# A minibinder against a cyanobacterial response regulator receiver protein

The binder covers a mostly helical surface on a response regulator receiver protein from Cyanophyceae, where exposed hydrophobic side chains lie between two lysines.

Target sequence: MATVLLVEDMQPEAALLAGYLQGEGFLVNRVVSAEEARQYLGKQKPDLIVLDVVLPGESGFEFCRQVKKQPETSDIPIVICSSKQGDIDKFWGMKQGAAAYLTKPVDKGELIRTARNLVGRF

The starting binder has 64 residues and three helices: MEDEDFDPDFREFLDFLRRYLNGEEDEDYSDEEIYKVIKDAAKSKSKKGRKILKEYLRKFLKRL

The predicted pose of the binder on its target:
Amino acid sequence: MATVLLVEDMQPEAALLAGYLQGEGFLVNRVVSAEEARQYLGKQKPDLIVLDVVLPGESGFEFCRQVKKQPETSDIPIVICSSKQGDIDKFWGMKQGAAAYLTKPVDKGELIRTARNLVGRF
Amino acid sequence: MEDEDFDPDFREFLDFLRRYLNGEEDEDYSDEEIYKVIKDAAKSKSKKGRKILKEYLRKFLKRL
């Protein structure tokens, strides 16, 4: 069973995204900040990270950069799901090493297709 | 009160542009690719953000 670390501070959005992923057989663990995500990564390695770059405290772009810079976590695919939808934001997310950038409101089909492609077949 | 604060992520992007033009970035992106990102972004930015991006567009054009 593939595990997703969901980094999202807004409860209604987190519930929506977790519901999409859980309905397709993913095990979802949610944290609300980059700091909590880093604590999680110190203990466990998920198959996928779904990341909002708009977070309290540390920017999700910086978190993405740090995860991709470290050999222990650099192979974990990161999908950004964010309300930041400008051309610069998308460029910046991909430059930090994200595997995909999905803008909110997130399309269920697109999220699931992306997650399956990055984790492999169920 | 009258200050426009730029989004911290936009400030980081501007710092990247400055480093790139100074030859301080060993990056895979070309001048043309970055120019296109700035050009498209300038269409939707505030007046102050657009002005700054247009200054960078002029700098990138001189390199092309």

The target's Ile88, Phe91 and Trp92 form the middle of the patch, bordered by basic Lys84 and Lys95, acidic Glu62 and Asp87, and Ser59 and Phe61. All structures and binding changes here are computed from models of the interface, not measured. Every mutation is in the binder, and each design is made from and compared with the running best, initially the starting sequence.

## Helices 1 and 2 on the hydrophobic patch

Design 1 combines F13Q in helix 1 with the loop mutations E25P and E27L. Phe13 rests on the target's Ile88, Phe91 and Trp92, while Glu25 grazes target Lys95 and Glu27 forms a salt bridge with it. The set is expected to hurt badly. No reliable pose emerges, plausibly because both a central ring and a charge pair are gone.

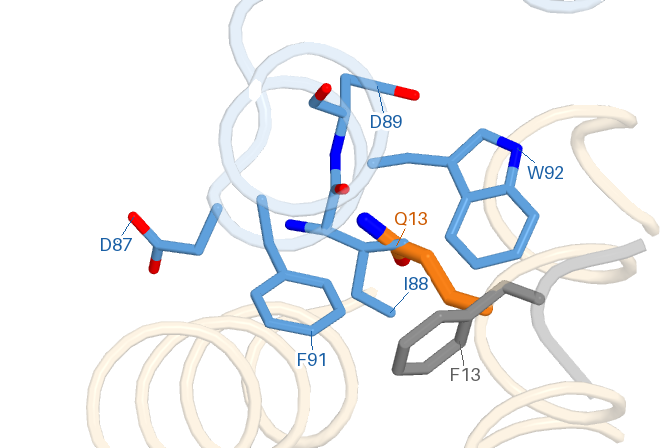
F13Q overlaid on the earlier pose near target Ile88, Phe91 and Trp92, with the old side chain gray, the new one orange and target residues blue. Throughout, dashed lines are the polar contacts of just the one model drawn; the text counts only contacts that most of the models share.

Design 2 makes E12M and F13M. Glu12 lies against target Trp92, near the like charge of Glu62, and Phe13 covers the patch's center. A large loss of binding is expected, and the new contacts are uncertain. Methionine is hydrophobic, but its flexible chain may be a poor substitute for a flat ring.

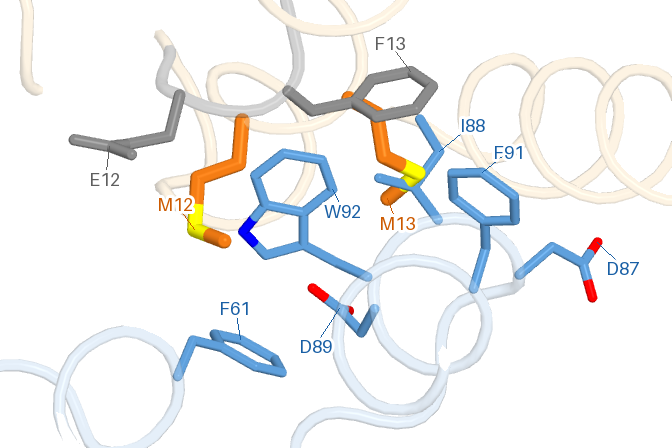
E12M and F13M on the earlier pose, with target Phe61, Ile88, Phe91 and Trp92.

Design 3 carries D3E, in a loop without lasting target contact, and V37F and D40K in helix 2. Val37 meets target Ile88 and Phe91, and Asp40 sits against the similarly charged Asp87. These mutations are expected to hurt greatly. The binder cannot be placed reliably; lysine should suit an acidic neighbor, so crowding by Phe37 is one possible cause.

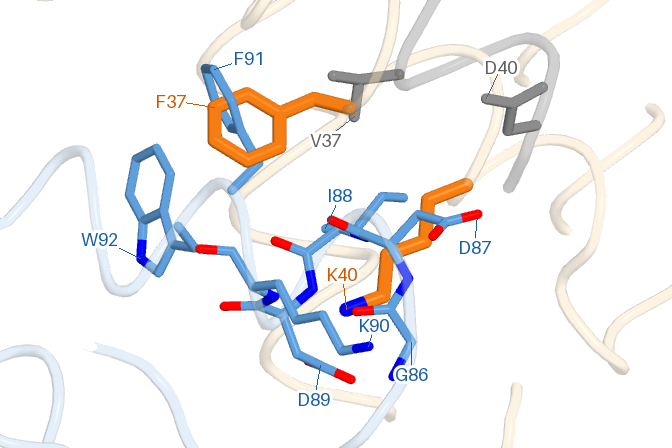
V37F and D40K on the earlier pose, beside target Asp87, Ile88 and Phe91.

Design 4 introduces E12V, D40N and A41Y, at residues touching target Trp92, Asp87 and Ile88, respectively. Binding is expected to suffer severely, with no dependable pose. Tyrosine may not fit the space alanine occupies on helix 2, though its effect is not isolated.

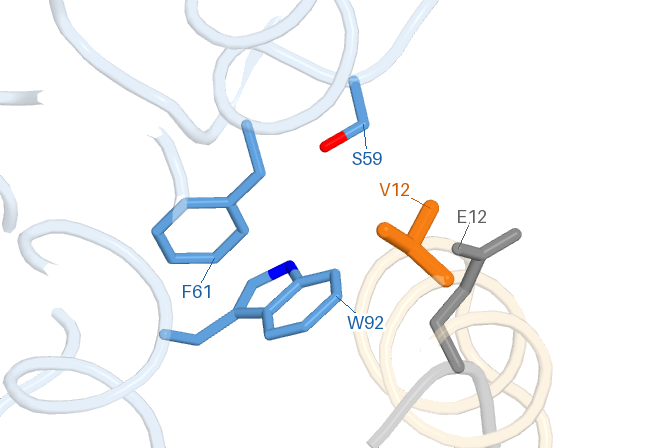
E12V with target Ser59, Phe61 and Trp92.

Design 5 pairs D9N with F13Y at the central ring. Asp9, in helix 1, hydrogen-bonds to target Ser59, lies against Phe61 and Lys84, and forms a salt bridge with the latter. The pair is expected to hurt badly, leaving the pose unresolved. Asparagine gives up the charge, and tyrosine may push a hydroxyl into nonpolar surroundings.

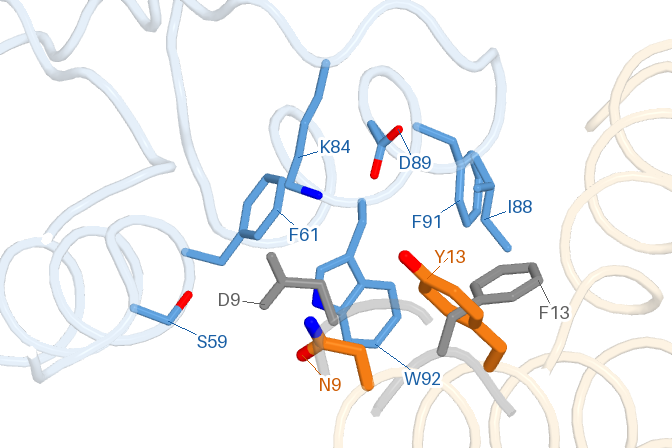
F13Y and D9N among target Ser59, Lys84, Ile88, Phe91 and Trp92.

Design 6 pairs E12D with F16Y, also in helix 1. Glu12 touches target Trp92 near Glu62, and Phe16 contacts target Phe91, Trp92 and Lys95. This is expected to help greatly, and it becomes the running best. Asp12 still touches Trp92 but is no longer close to Glu62, Tyr16 keeps the old ring's partners, and binder Asp28 gains a salt bridge to Lys95. The shorter acid may ease repulsion, and a hydroxyl may suit the patch's polar edge, but the credit cannot be divided.

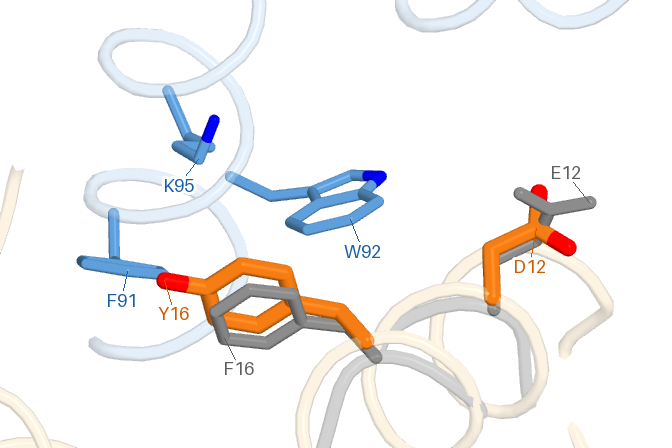
F16Y and E12D beside target Phe91, Trp92 and Lys95.

Design 7 makes Y16I and D40Y, replacing the ring against target Phe91, Trp92 and Lys95 and the acid beside Asp87. The combination is expected to hurt severely. No trustworthy pose results; branched isoleucine may cover less of the aromatic surface, or Tyr40 may be too bulky.

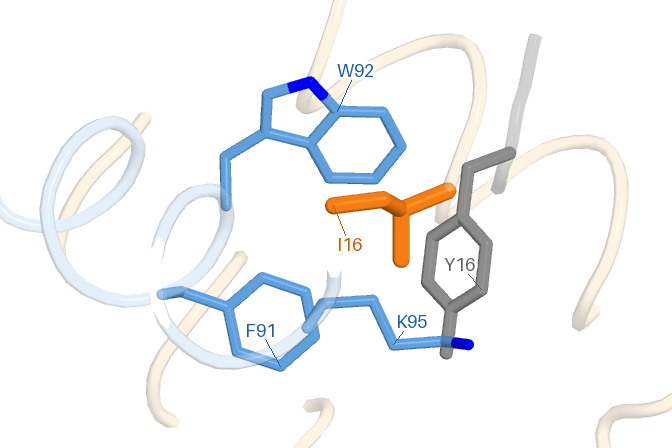
Y16I on the earlier pose, with target Phe91, Trp92 and Lys95.

Design 8 combines D26E and V37S. Loop residue Asp26 has no stable target partner, while Val37 touches target Ile88 and Phe91. Predicted binding falls sharply, and the placement is uncertain. Small, polar serine probably leaves that hydrophobic surface poorly covered. Taken with design 3, this suggests position 37 needs a modest nonpolar side chain.

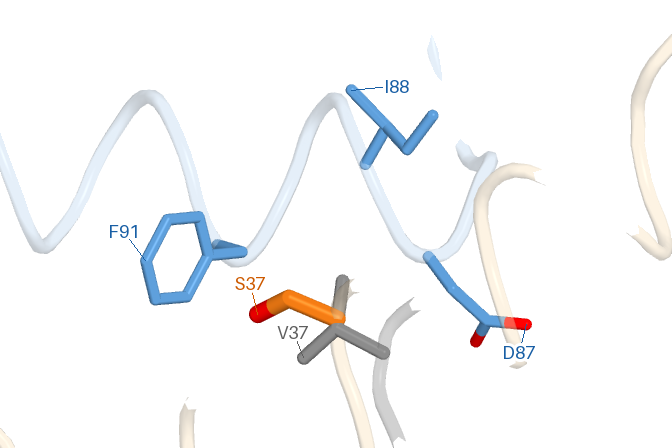
V37S on the earlier pose, near target Asp87, Ile88 and Phe91.

## Around target Trp92, Lys95 and Ile88

Design 9 brings D12W, D26I and D28Y. Asp12 touches target Trp92, Asp26 lacks a regular partner, and loop residue Asp28 pairs with target Lys95. The mutations are expected to hurt greatly. The model finds no convincing pose, perhaps because the salt bridge is lost and tryptophan crowds the edge of the site.

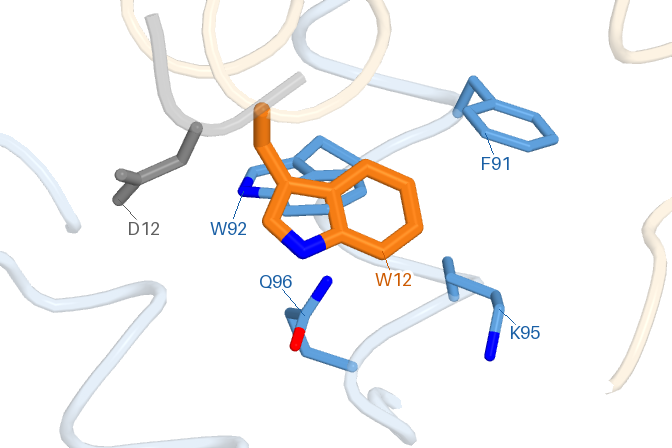
D12W on the earlier pose, with target Phe91, Trp92, Lys95 and Gln96.

Design 10 combines D12W, F13L and K45N. Asp12 and Phe13 share target Trp92, Phe13 also meets Ile88 and Phe91, and the binder's loop residue Lys45 just brushes Ile88. A heavy loss is expected, with no reliable contacts to inspect. Leucine, like methionine, may fail to reproduce the ring's fit, although Trp12 could also be responsible.

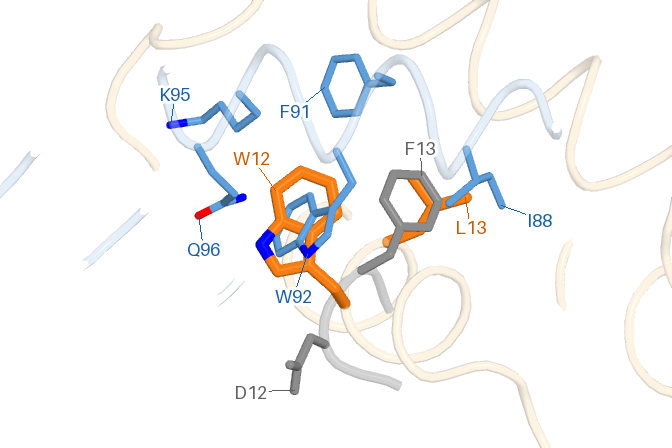
F13L and D12W on the earlier pose, near target Ile88, Phe91 and Trp92.

Design 11 joins D26E, outside the steady contacts, to L53K in helix 3, where leucine leans on target Ile88. This is expected to hurt badly. The pose is unresolved, and a charge in this hydrophobic spot could disturb either the interface or the binder's own core.

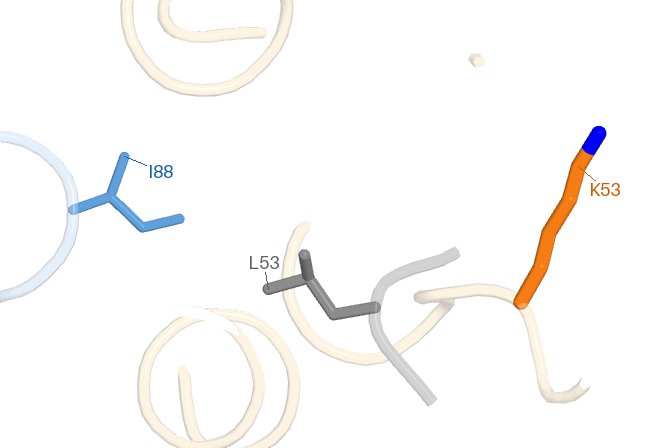
L53K on the earlier pose, beside target Ile88.

Design 12 makes D7E, D12F and Y29W. In the binder's loops, Asp7 pairs with target Lys84 near acidic Asp89, and Tyr29 rests on target Phe91 and Lys95. Asp12 touches target Trp92. Binding is expected to suffer greatly, and no clear pose remains. Every replacement is larger, so overfilling is plausible.

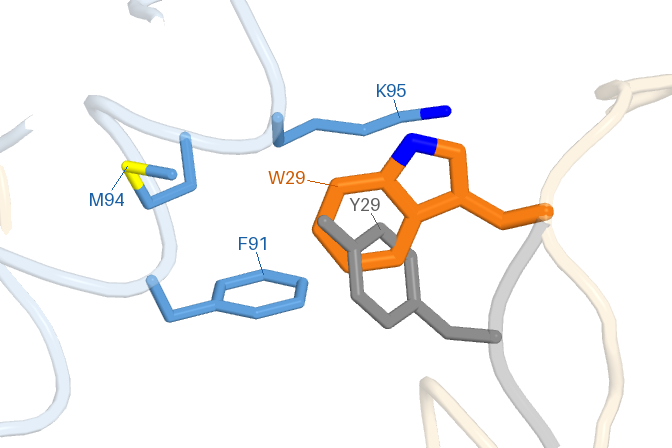
Y29W with target Phe91, Met94 and Lys95.

Design 13 carries D28E, D40N and K45E. Asp28 pairs with target Lys95, Asp40 abuts target Asp87, and Lys45 skims target Ile88. The set is expected to help and is carried forward. Glu28 keeps the salt bridge, Glu45 remains marginal, and Asn40 touches Asp87 without a like charge. Relief of repulsion is a reasonable explanation, in which case the other mutations in design 4 outweigh it there.

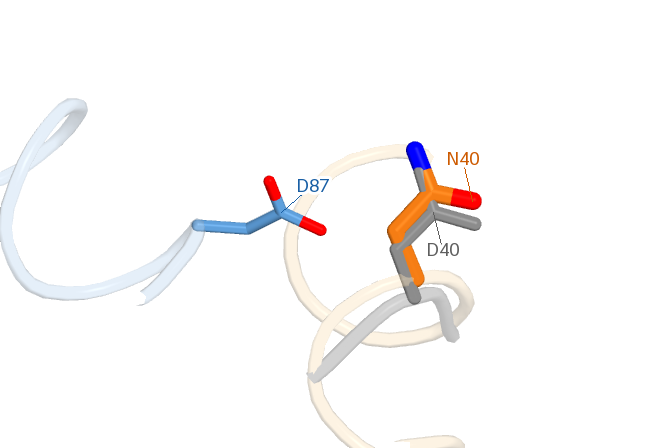
D40N beside target Asp87.

## The helices behind the contact surface

Design 14 places Y20V in helix 1 and D31F and E32K in helix 2. None of the old residues touches the target consistently. The mutations are expected to help, giving a new running best. The replacements make no steady contact either, but binder Asp26 gains a salt bridge to target Lys95. Changes on either side of its loop may reposition it.

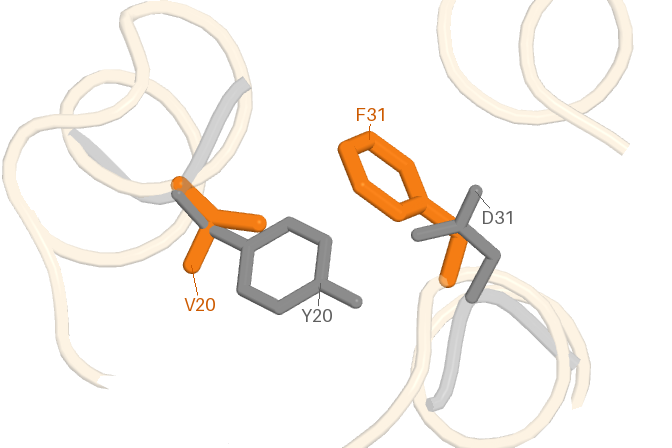
Y20V and D31F, with no target residue close enough to draw.

Design 15 makes Y56F and L61K in helix 3, where neither residue has a lasting target partner. This is also expected to help, and both mutations are kept. Phe56 and Lys61 stay off the interface, while binder Glu25 now pairs with target Lys95. The effect seems indirect, and the contacts do not show how it arises.

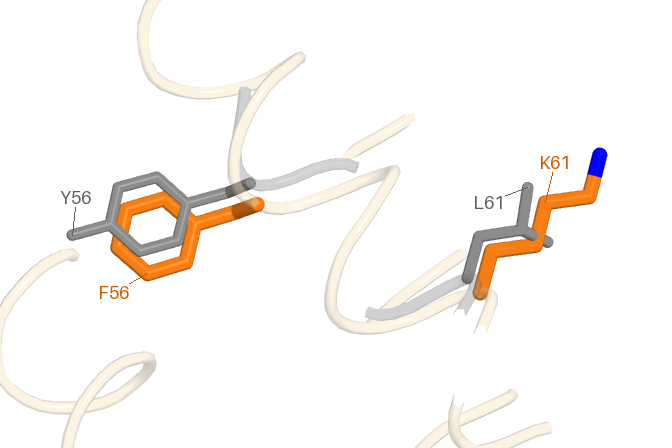
Y56F and L61K, with no target residue within drawing range.

## The aromatic center and its acidic flanks

Design 16 combines D12W, Y16M and E25Q. Asp12 touches target Trp92, Tyr16 spans target Phe91, Trp92 and Lys95, and Glu25 pairs with that lysine. The changes are expected to hurt severely. No firm pose is found, possibly because a ring and a charge pair disappear as position 12 grows.

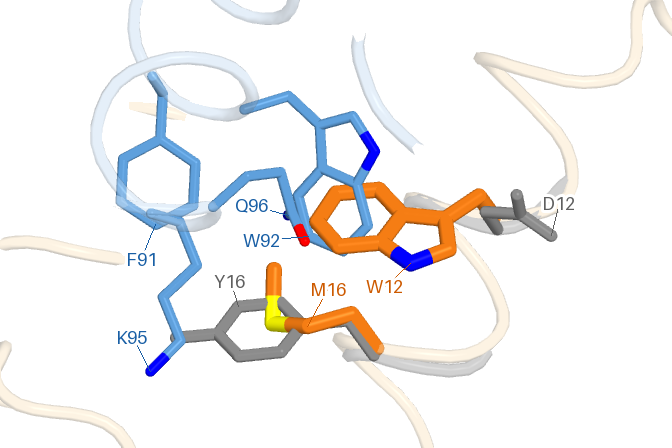
Y16M and D12W on the earlier pose, with target Phe91, Trp92 and Lys95.

Design 17 puts F13Q with V37F. Both old residues contact target Ile88 and Phe91, and Phe13 also reaches Trp92. Expected binding drops steeply, with no dependable placement. A ring added on helix 2 apparently cannot replace the one removed from helix 1.

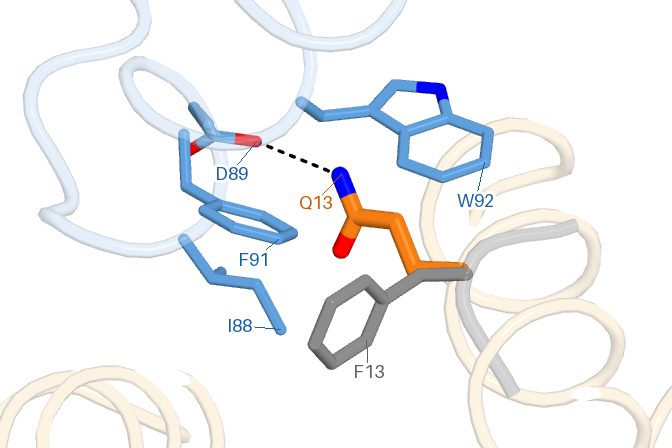
F13Q near target Ile88, Phe91 and Trp92.

Design 18 makes D9R, Y16D and E25W. Asp9 engages target Ser59, Phe61 and Lys84, Tyr16 covers target Phe91, Trp92 and Lys95, and Glu25 pairs with Lys95. This is expected to hurt greatly, and the pose is uncertain. Arginine probably repels Lys84, Asp16 puts a charge against aromatic rings, and Trp25 cannot form a salt bridge.

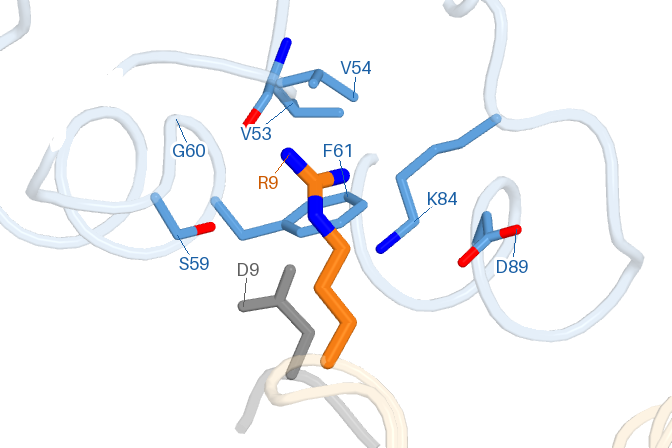
D9R on the earlier pose, near target Ser59, Phe61 and Lys84.

## The whole interface

Design 15 is the overall best, with a confidently modelled interface and much better predicted binding than the start. It carries E12D, F16Y, Y20V, D28E, D31F, E32K, D40N, K45E, Y56F and L61K.

Final sequence: MEDEDFDPDFRDFLDYLRRVLNGEEDEEYSFKEIYKVIKNAAKSESKKGRKILKEFLRKFKKRL

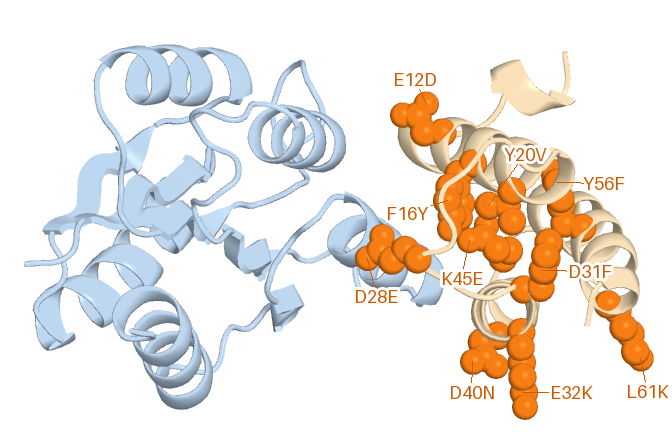
The final complex, with the target pale blue, the binder pale orange and side chains that differ from the start as orange spheres.

The predictions favor a closely fitted hydrophobic center over the target's Ile88, Phe91 and Trp92. On the binder, that means phenylalanine at 13, an aromatic ring at 16 and valine at 37, supported by Phe10, Tyr29, Ala41 and Leu53. Around it, they favor acids facing the target's lysines: Asp7 and Asp9 for Lys84, and Glu25, Asp26 and Glu28 for Lys95. Near the target's own acids, they favor a short Asp12 and a neutral Asn40.

Designs fare poorly in the predictions when they replace Phe13, remove the ring at 16, add bulk at 12, 37 or 41, put polar groups at 37 or 53, or strip away the lysines' acidic partners. Because every design changes several residues together, each of these preferences is an inference from combinations.